Nanobody mutations at the surface of an actinomycete glyoxalase

The nanobody covers a helix on a glyoxalase from Actinomycetes, the glycine-rich loop that follows it, and neighbouring strand and loop residues. All structures and effects on binding are computed rather than measured, and may be mistaken.

Target sequence: MTTLYVLDIPEFDDLVRVARDTGYGIRSAGDYVEVTADGPLVLARDAVGARPAIWFAALTGGYSGRLVHLDEDELCLDEG

Starting nanobody sequence: QVQLQESGGGLVQAGGSLRLSCAASGTIFRINESGWYRQAPGKEREFVATILDNGAAYYADSVKGRFTISRDNAKNTVYLQMNSLKPEDTAVYYCAVVAALYGYPDYYTSYWGQGTQVTVSS

Predicted complex (target, then binder):
Amino acid sequence: MTTLYVLDIPEFDDLVRVARDTGYGIRSAGDYVEVTADGPLVLARDAVGARPAIWFAALTGGYSGRLVHLDEDELCLDEG
Amino acid sequence: QVQLQESGGGLVQAGGSLRLSCAASGTIFRINESGWYRQAPGKEREFVATILDNGAAYYADSVKGRFTISRDNAKNTVYLQMNSLKPEDTAVYYCAVVAALYGYPDYYTSYWGQGTQVTVSS
């Protein structure tokens, strides 16, 4: 299981929406939204529509698992 | 555990400069990224700048060209150089560090400073 903790601020709302639409688990937890996947967690930047600054700040809330990559196109976490 | 110590805030006239520092200490295995957020009274916290472990830096549009984020890896310290300050930059500035601790290398937690006040008078 992989988890991304997304800071619950307006700049990240589109990221949470795309994660939900992809089918990942979504749960509010205080100042964070927990995004969970059974296996790899993969988000495409162009689906999120984030400007580079917001995209590369997406990990600010932390995560559980191995960061495979975060680049201009994709964020990928796996179970390491 | 991680402790963040922020410094460098204060009162400055419009057009002035301040340099914020955020020193991280503790049982840190790796820092994945560091950043600054700010919150003015009555507003939600907003993104200011982040710097990745590869050195790439990114900025909110409202501060681009005026603010510079940097880090000193030997000291686990991140800096925010704020130039050409405007009254609308008045806020509490929070340092955020995403780090893994020794013994838990696959779990990255965000750690936050207590905030430092920046006040820009017109």

Residues are numbered sequentially along each chain, not by an antibody convention. The binder meets the target through its framework and its three variable loops, CDR1, CDR2 and CDR3. Each trial mutates the best design so far, initially the starting nanobody, and is compared with it.

1. The mutation p.Glu33Asp shortens a CDR1 side chain that packs against target Leu59 and hydrogen-bonds to the backbone of target Thr60. The modelled interface deteriorates sharply. No reliable binding pose emerges. Aspartate keeps the charge but is one methylene shorter, so it may bring a carboxylate against the helix while offering too little nonpolar surface.

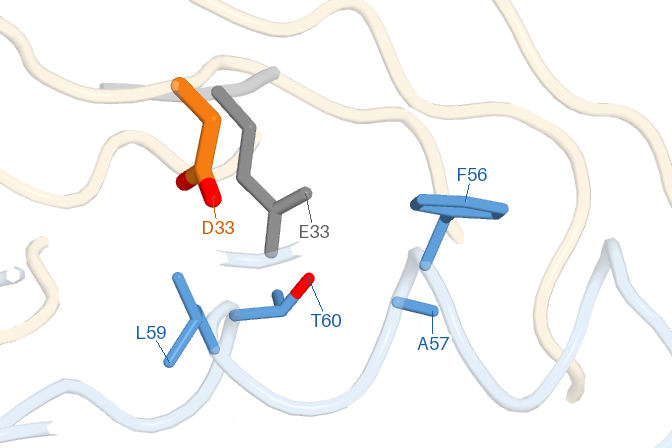
Binder p.Glu33Asp near target Leu59 and Thr60, with the old side chain gray, the new one orange and target residues blue. Each close-up shows one of several predicted models, with close polar atoms joined by dashes; the description keeps to bonds found in a majority of the models.

2. Two CDR3 mutations come together, p.Tyr107Arg and p.Ser110Val. Binder Tyr107 lies against target Tyr5 and Ser64, hydrogen-bonding to the former, while binder Ser110 bonds to target Tyr32 and rests on Gly61. Predicted affinity is much lower. The binder cannot be placed with confidence, and the loss of either the aromatic ring or the serine hydroxyl could be responsible.

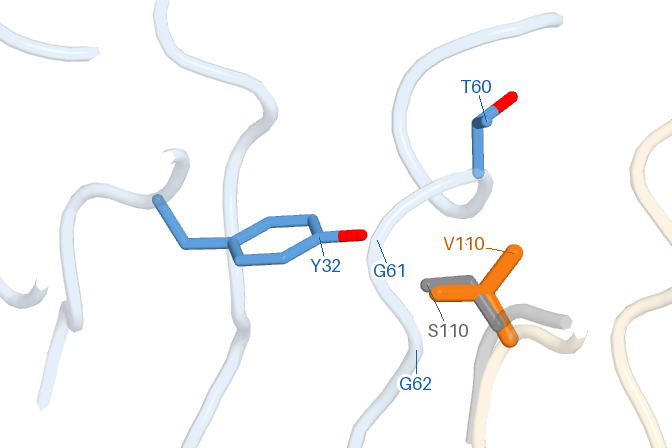
Binder p.Ser110Val with target Tyr32, Thr60, Gly61 and Gly62.

3. In CDR2, p.Leu52Phe replaces a leucine that packs against Phe56 of the target helix. The result is a far poorer modelled interface, with no dependable pose. Both side chains are hydrophobic, which suggests that shape matters here and that a rigid ring fits less well than leucine.

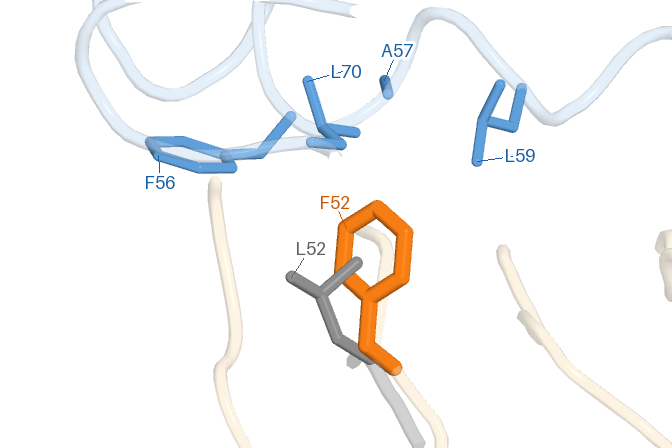
Binder p.Leu52Phe with target Phe56, Ala57, Leu59 and Leu70.

4. This trial pairs p.Tyr58Met in CDR2 with p.Tyr108Met in CDR3. Binder Tyr58 covers target Pro52, Ala53 and Phe56; binder Tyr108 packs on target Tyr63 and shares a backbone hydrogen bond with it. Predicted affinity falls steeply, and the pose becomes uncertain. Flexible methionine may substitute poorly for a flat ring, although the two sites cannot be judged separately.

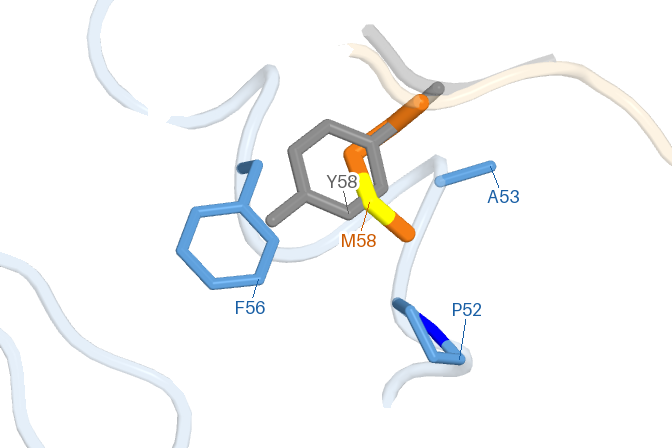
Binder p.Tyr58Met with target Pro52, Ala53 and Phe56.

5. The mutation p.Asn32Tyr enlarges a CDR1 residue that hydrogen-bonds to target Tyr63, while p.Leu52Val shortens the side chain touching target Phe56. Together they make the modelled interface much worse, and no credible pose is found. Tyrosine may crowd its site, valine may fall short of the target's ring, or both.

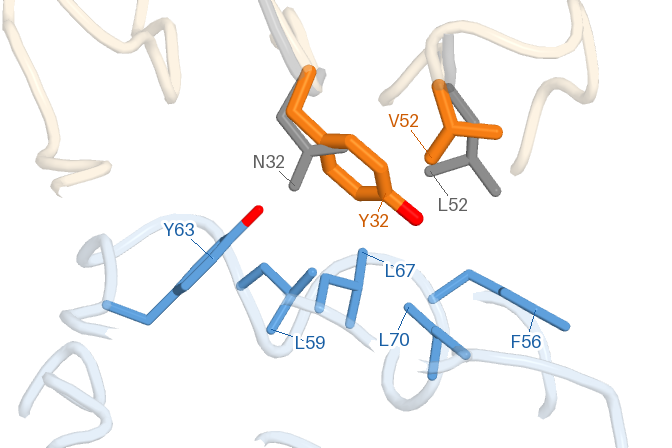
Binder p.Asn32Tyr and p.Leu52Val, superimposed on the earlier design, near target Phe56, Leu59 and Tyr63.

6. With p.Leu52Arg, a long, charged residue replaces the leucine against target Phe56. Predicted affinity is lower. The arginine still packs on Phe56 and also reaches target Leu70, while binder Glu33 loses its bond to the backbone of target Thr60. The longer reach apparently does not offset placing a charge among hydrophobic side chains.

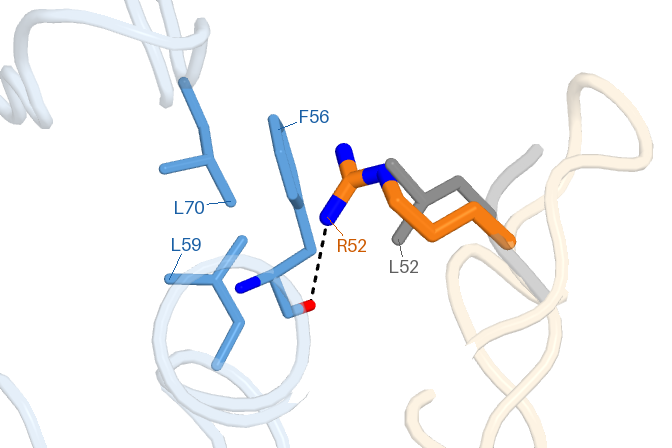
Binder p.Leu52Arg with target Phe56, Leu59 and Leu70.

7. Here p.Tyr58Met, at the ring covering target Pro52, Ala53 and Phe56, accompanies p.Asp106Gly in CDR3. Binder Asp106 makes a backbone-to-backbone hydrogen bond with target Gly65. The modelled interface deteriorates greatly, leaving no trustworthy pose. Glycine could form the same bond but may loosen the loop. Both variants carrying Met58 fare badly, though neither isolates it.

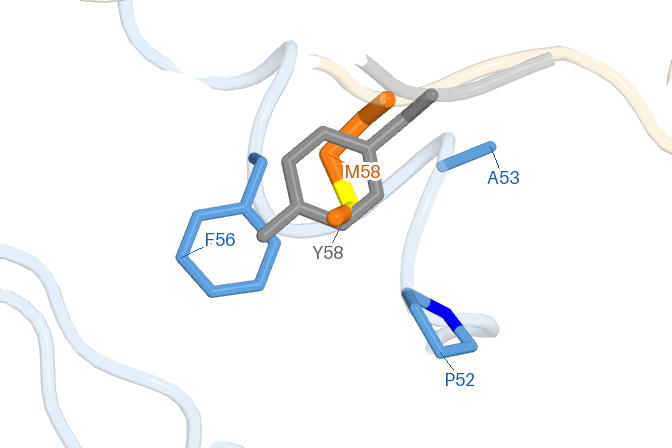
Binder p.Tyr58Met beside target Pro52, Ala53 and Phe56.

8. The mutations are p.Tyr59Arg, at a CDR2 residue that only grazes target Ala53, and p.Tyr108Asn, at the residue that packs and pairs backbones with target Tyr63. Predicted affinity is much higher, and both are carried forward. Binder Asn108 keeps the old contacts and adds a hydrogen bond to Tyr63, while Arg59 stays peripheral. Binder Ser110 shifts its hydrogen bond from target Tyr32 to the backbone of target Thr60. A compact amide may let CDR3 settle better against the target loop, but a contribution from the arginine cannot be excluded.

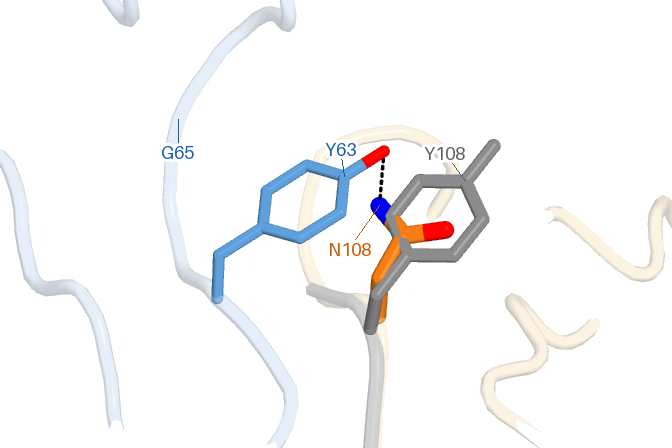
Binder p.Tyr108Asn with target Tyr63 and Gly65.

9. On its own, p.Asn32His puts an imidazole in place of the amide that hydrogen-bonds to target Tyr63. The modelled interface suffers badly, and the binder has no well-defined placement. Histidine can also form hydrogen bonds, so its bulk or geometry is the likelier problem, consistent with the tyrosine variant in trial 5.

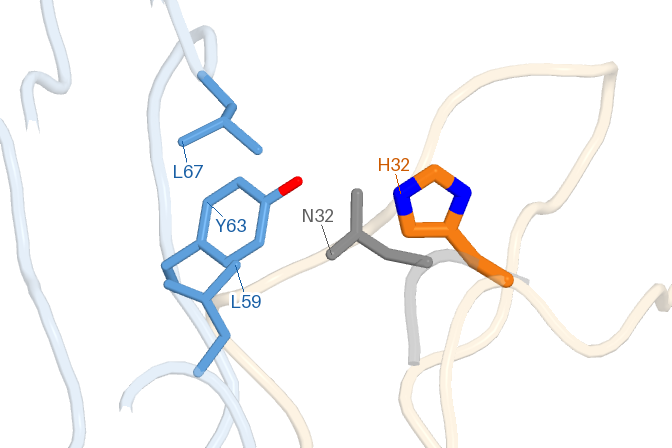
Binder p.Asn32His, superimposed on the earlier design, near target Leu59, Tyr63 and Leu67.

10. The mutation p.Leu52Met alters the contact with target Phe56, and p.Asn108Trp replaces the asparagine that packs on and bonds to target Tyr63. A large drop in predicted affinity follows. Binder Met52 still touches Phe56, and Trp108 keeps the packing and backbone bond with Tyr63 but not the additional hydrogen bond. Binder Glu33 loses its bond to the target Thr60 backbone, and binder Asp106 no longer packs on target Gly65. The bulky indole may disturb CDR3, though methionine could share the cost.

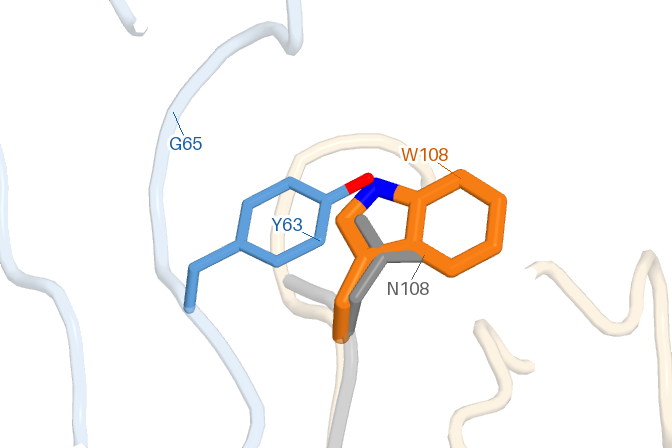
Binder p.Asn108Trp with target Tyr63 and Gly65.

11. Two CDR2 residues change through p.Leu52Phe and p.Tyr58Glu. Both originally touch target Phe56, and the tyrosine also covers target Pro52 and Ala53. The modelled interface deteriorates markedly. The binder adopts a different pose, with its Glu58 forming a salt bridge to target Arg51 and its Phe52 only brushing target Pro52. The charge pair seems a poor exchange for hydrophobic packing, although Phe52 alone is already unfavorable in trial 3.

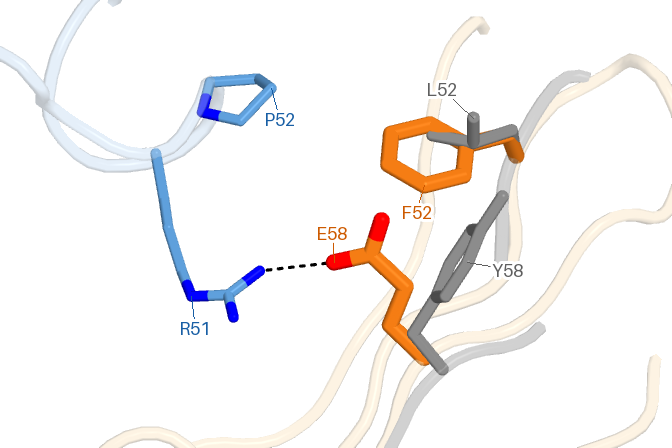
Binder p.Tyr58Glu and p.Leu52Phe, with the two designs superimposed, near target Arg51 and Pro52.

12. The mutation p.Arg30Pro affects a CDR1 residue in marginal contact with target Tyr63. It comes with p.Ser110Thr, at the serine that bonds to the target Thr60 backbone and rests on Gly61. Predicted affinity is far lower, and no convincing pose results. Proline may distort CDR1, or threonine's extra methyl may not fit so near the target backbone.

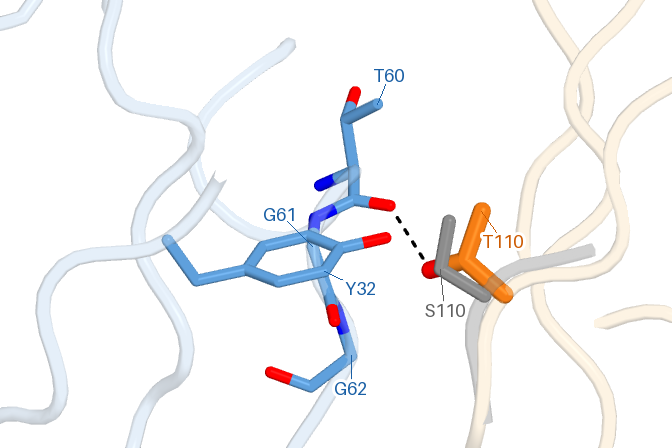
Binder p.Ser110Thr with target Tyr32, Thr60, Gly61 and Gly62.

13. The mutation p.Glu33Leu removes the charge from a residue that now packs against target Ala57 and Leu59 and hydrogen-bonds to target Thr60. The modelled interface improves, and the mutation is kept. Leucine packs on all three residues without those hydrogen bonds, and binder Asn108 loses its additional bond to target Tyr63. Taken with the aspartate result, this suggests that the site favors nonpolar packing over a carboxylate, which is costly to remove from water.

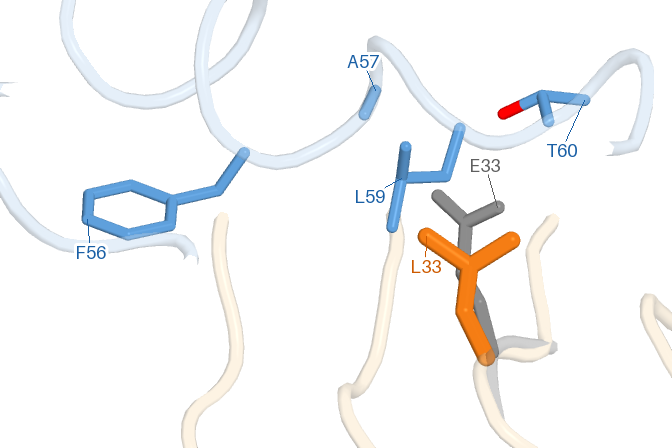
Binder p.Glu33Leu with target Phe56, Ala57, Leu59 and Thr60.

14. In CDR3, p.Asp106Gly is combined with p.Asn108Tyr, which restores the starting residue. The old residues pack and pair backbones with target Gly65 and Tyr63, respectively. Predicted affinity drops sharply, with no reliable pose. Glycine may make the paired segment too flexible, as it may in trial 7, and the tyrosine may undo part of the gain from trial 8.

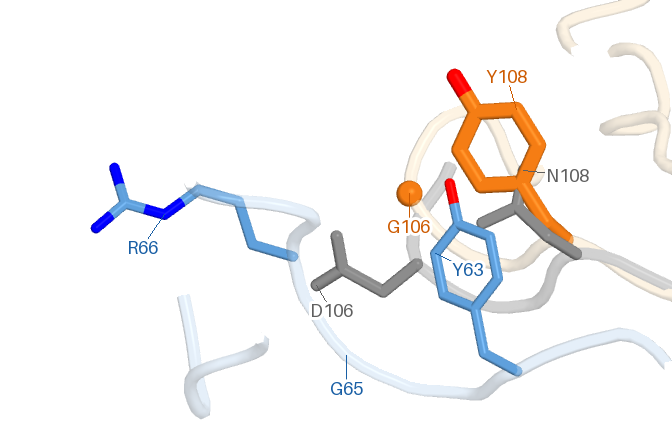
Binder p.Asn108Tyr and p.Asp106Gly, superimposed on the earlier design, near target Tyr63, Gly65 and Arg66.

15. The single mutation p.Ser110His enlarges the residue that sits on target Gly61 and bonds to the target Thr60 backbone. The modelled interface is much worse. Histidine packs on and hydrogen-bonds to target Leu59 and Thr60, but the pose shifts. Framework Tyr37 of the binder loses its packing on target Leu7 and Ile9 and its bond to Thr60, bonding instead to the target Phe56 backbone. Binder Leu33 and Phe47 newly touch target Leu67 and Pro52, respectively. The ring probably needs more room than the site offers and displaces the framework.

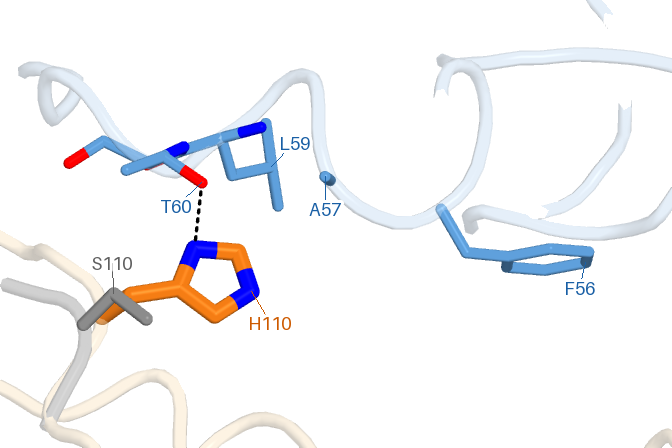
Binder p.Ser110His, with the two designs superimposed, near target Phe56, Ala57, Leu59 and Thr60.

16. The mutation p.Asn32Thr changes the residue hydrogen-bonded to target Tyr63, and p.Asp106Leu changes the one that packs and pairs backbones with target Gly65. Predicted affinity is higher, and both are retained. Binder Thr32 keeps its bond and now also packs on Tyr63. Binder Leu106 keeps its contacts and extends to target Arg66, while binder Val98 gains packing on target Gly62 and Tyr63. Adding nonpolar contact while preserving the hydrogen bonds probably helps, though neither mutation can be credited alone.

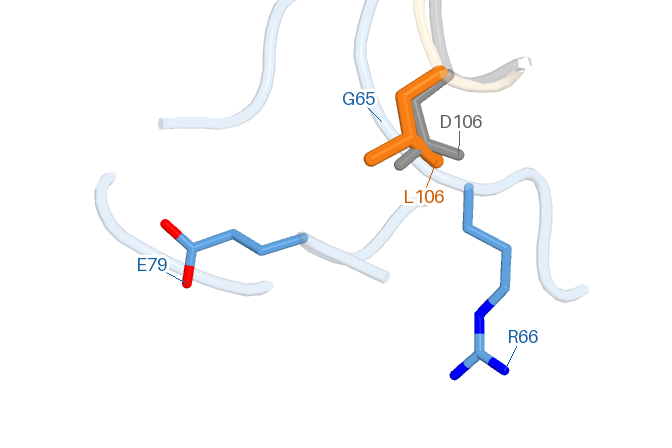
Binder p.Asp106Leu with target Gly65, Arg66 and Glu79.

The best design overall comes from trial 16 and carries p.Asn32Thr, p.Glu33Leu, p.Tyr59Arg, p.Asp106Leu and p.Tyr108Asn. Its interface is modelled with confidence, and its predicted affinity is much higher than that of the starting nanobody.

Final sequence: QVQLQESGGGLVQAGGSLRLSCAASGTIFRITLSGWYRQAPGKEREFVATILDNGAAYRADSVKGRFTISRDNAKNTVYLQMNSLKPEDTAVYYCAVVAALYGYPLYNTSYWGQGTQVTVSS

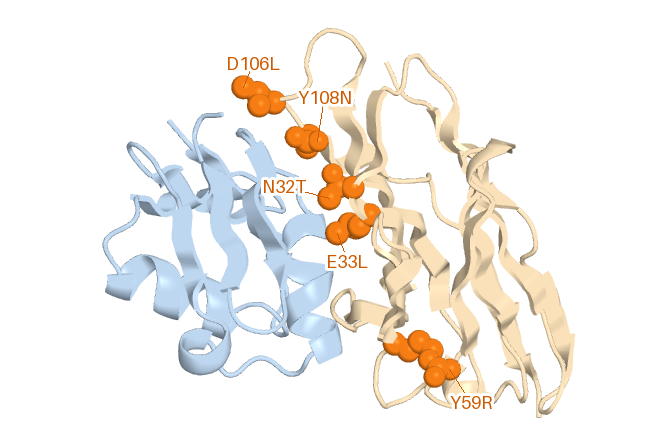
The final complex, with the target pale blue, the binder pale orange and the side chains that differ from the start as orange spheres.

Along the target helix, the predictions favor well-fitted hydrophobic side chains. Binder Leu33 suits target Leu59 and Thr60, and binder Leu52 suits target Phe56. Binder Tyr58 covers target Pro52, Ala53 and Phe56 and appears worth keeping, although it is only ever changed alongside another residue. The binder's framework residues Tyr37, Phe47 and Trp112 cover the helix and target Leu7 and Ile9, and its Asp61 pairs with target Arg51; none of these is tested by mutation.

Along the target loop, the predictions favor backbone pairing from binder positions 106 and 108 to target Gly65 and Tyr63, with leucine and asparagine in the best combination found. Small polar residues are preferred nearby: threonine at binder position 32 against target Tyr63, and serine at 110 against target Thr60 and Gly61.

The clearest substitutions to avoid in the binder are aspartate at 33, phenylalanine or arginine at 52, and histidine at 32 or 110. Glycine at 106, aromatic rings at 108 and branched residues at 110 are also suspect, on the weaker evidence of paired mutations.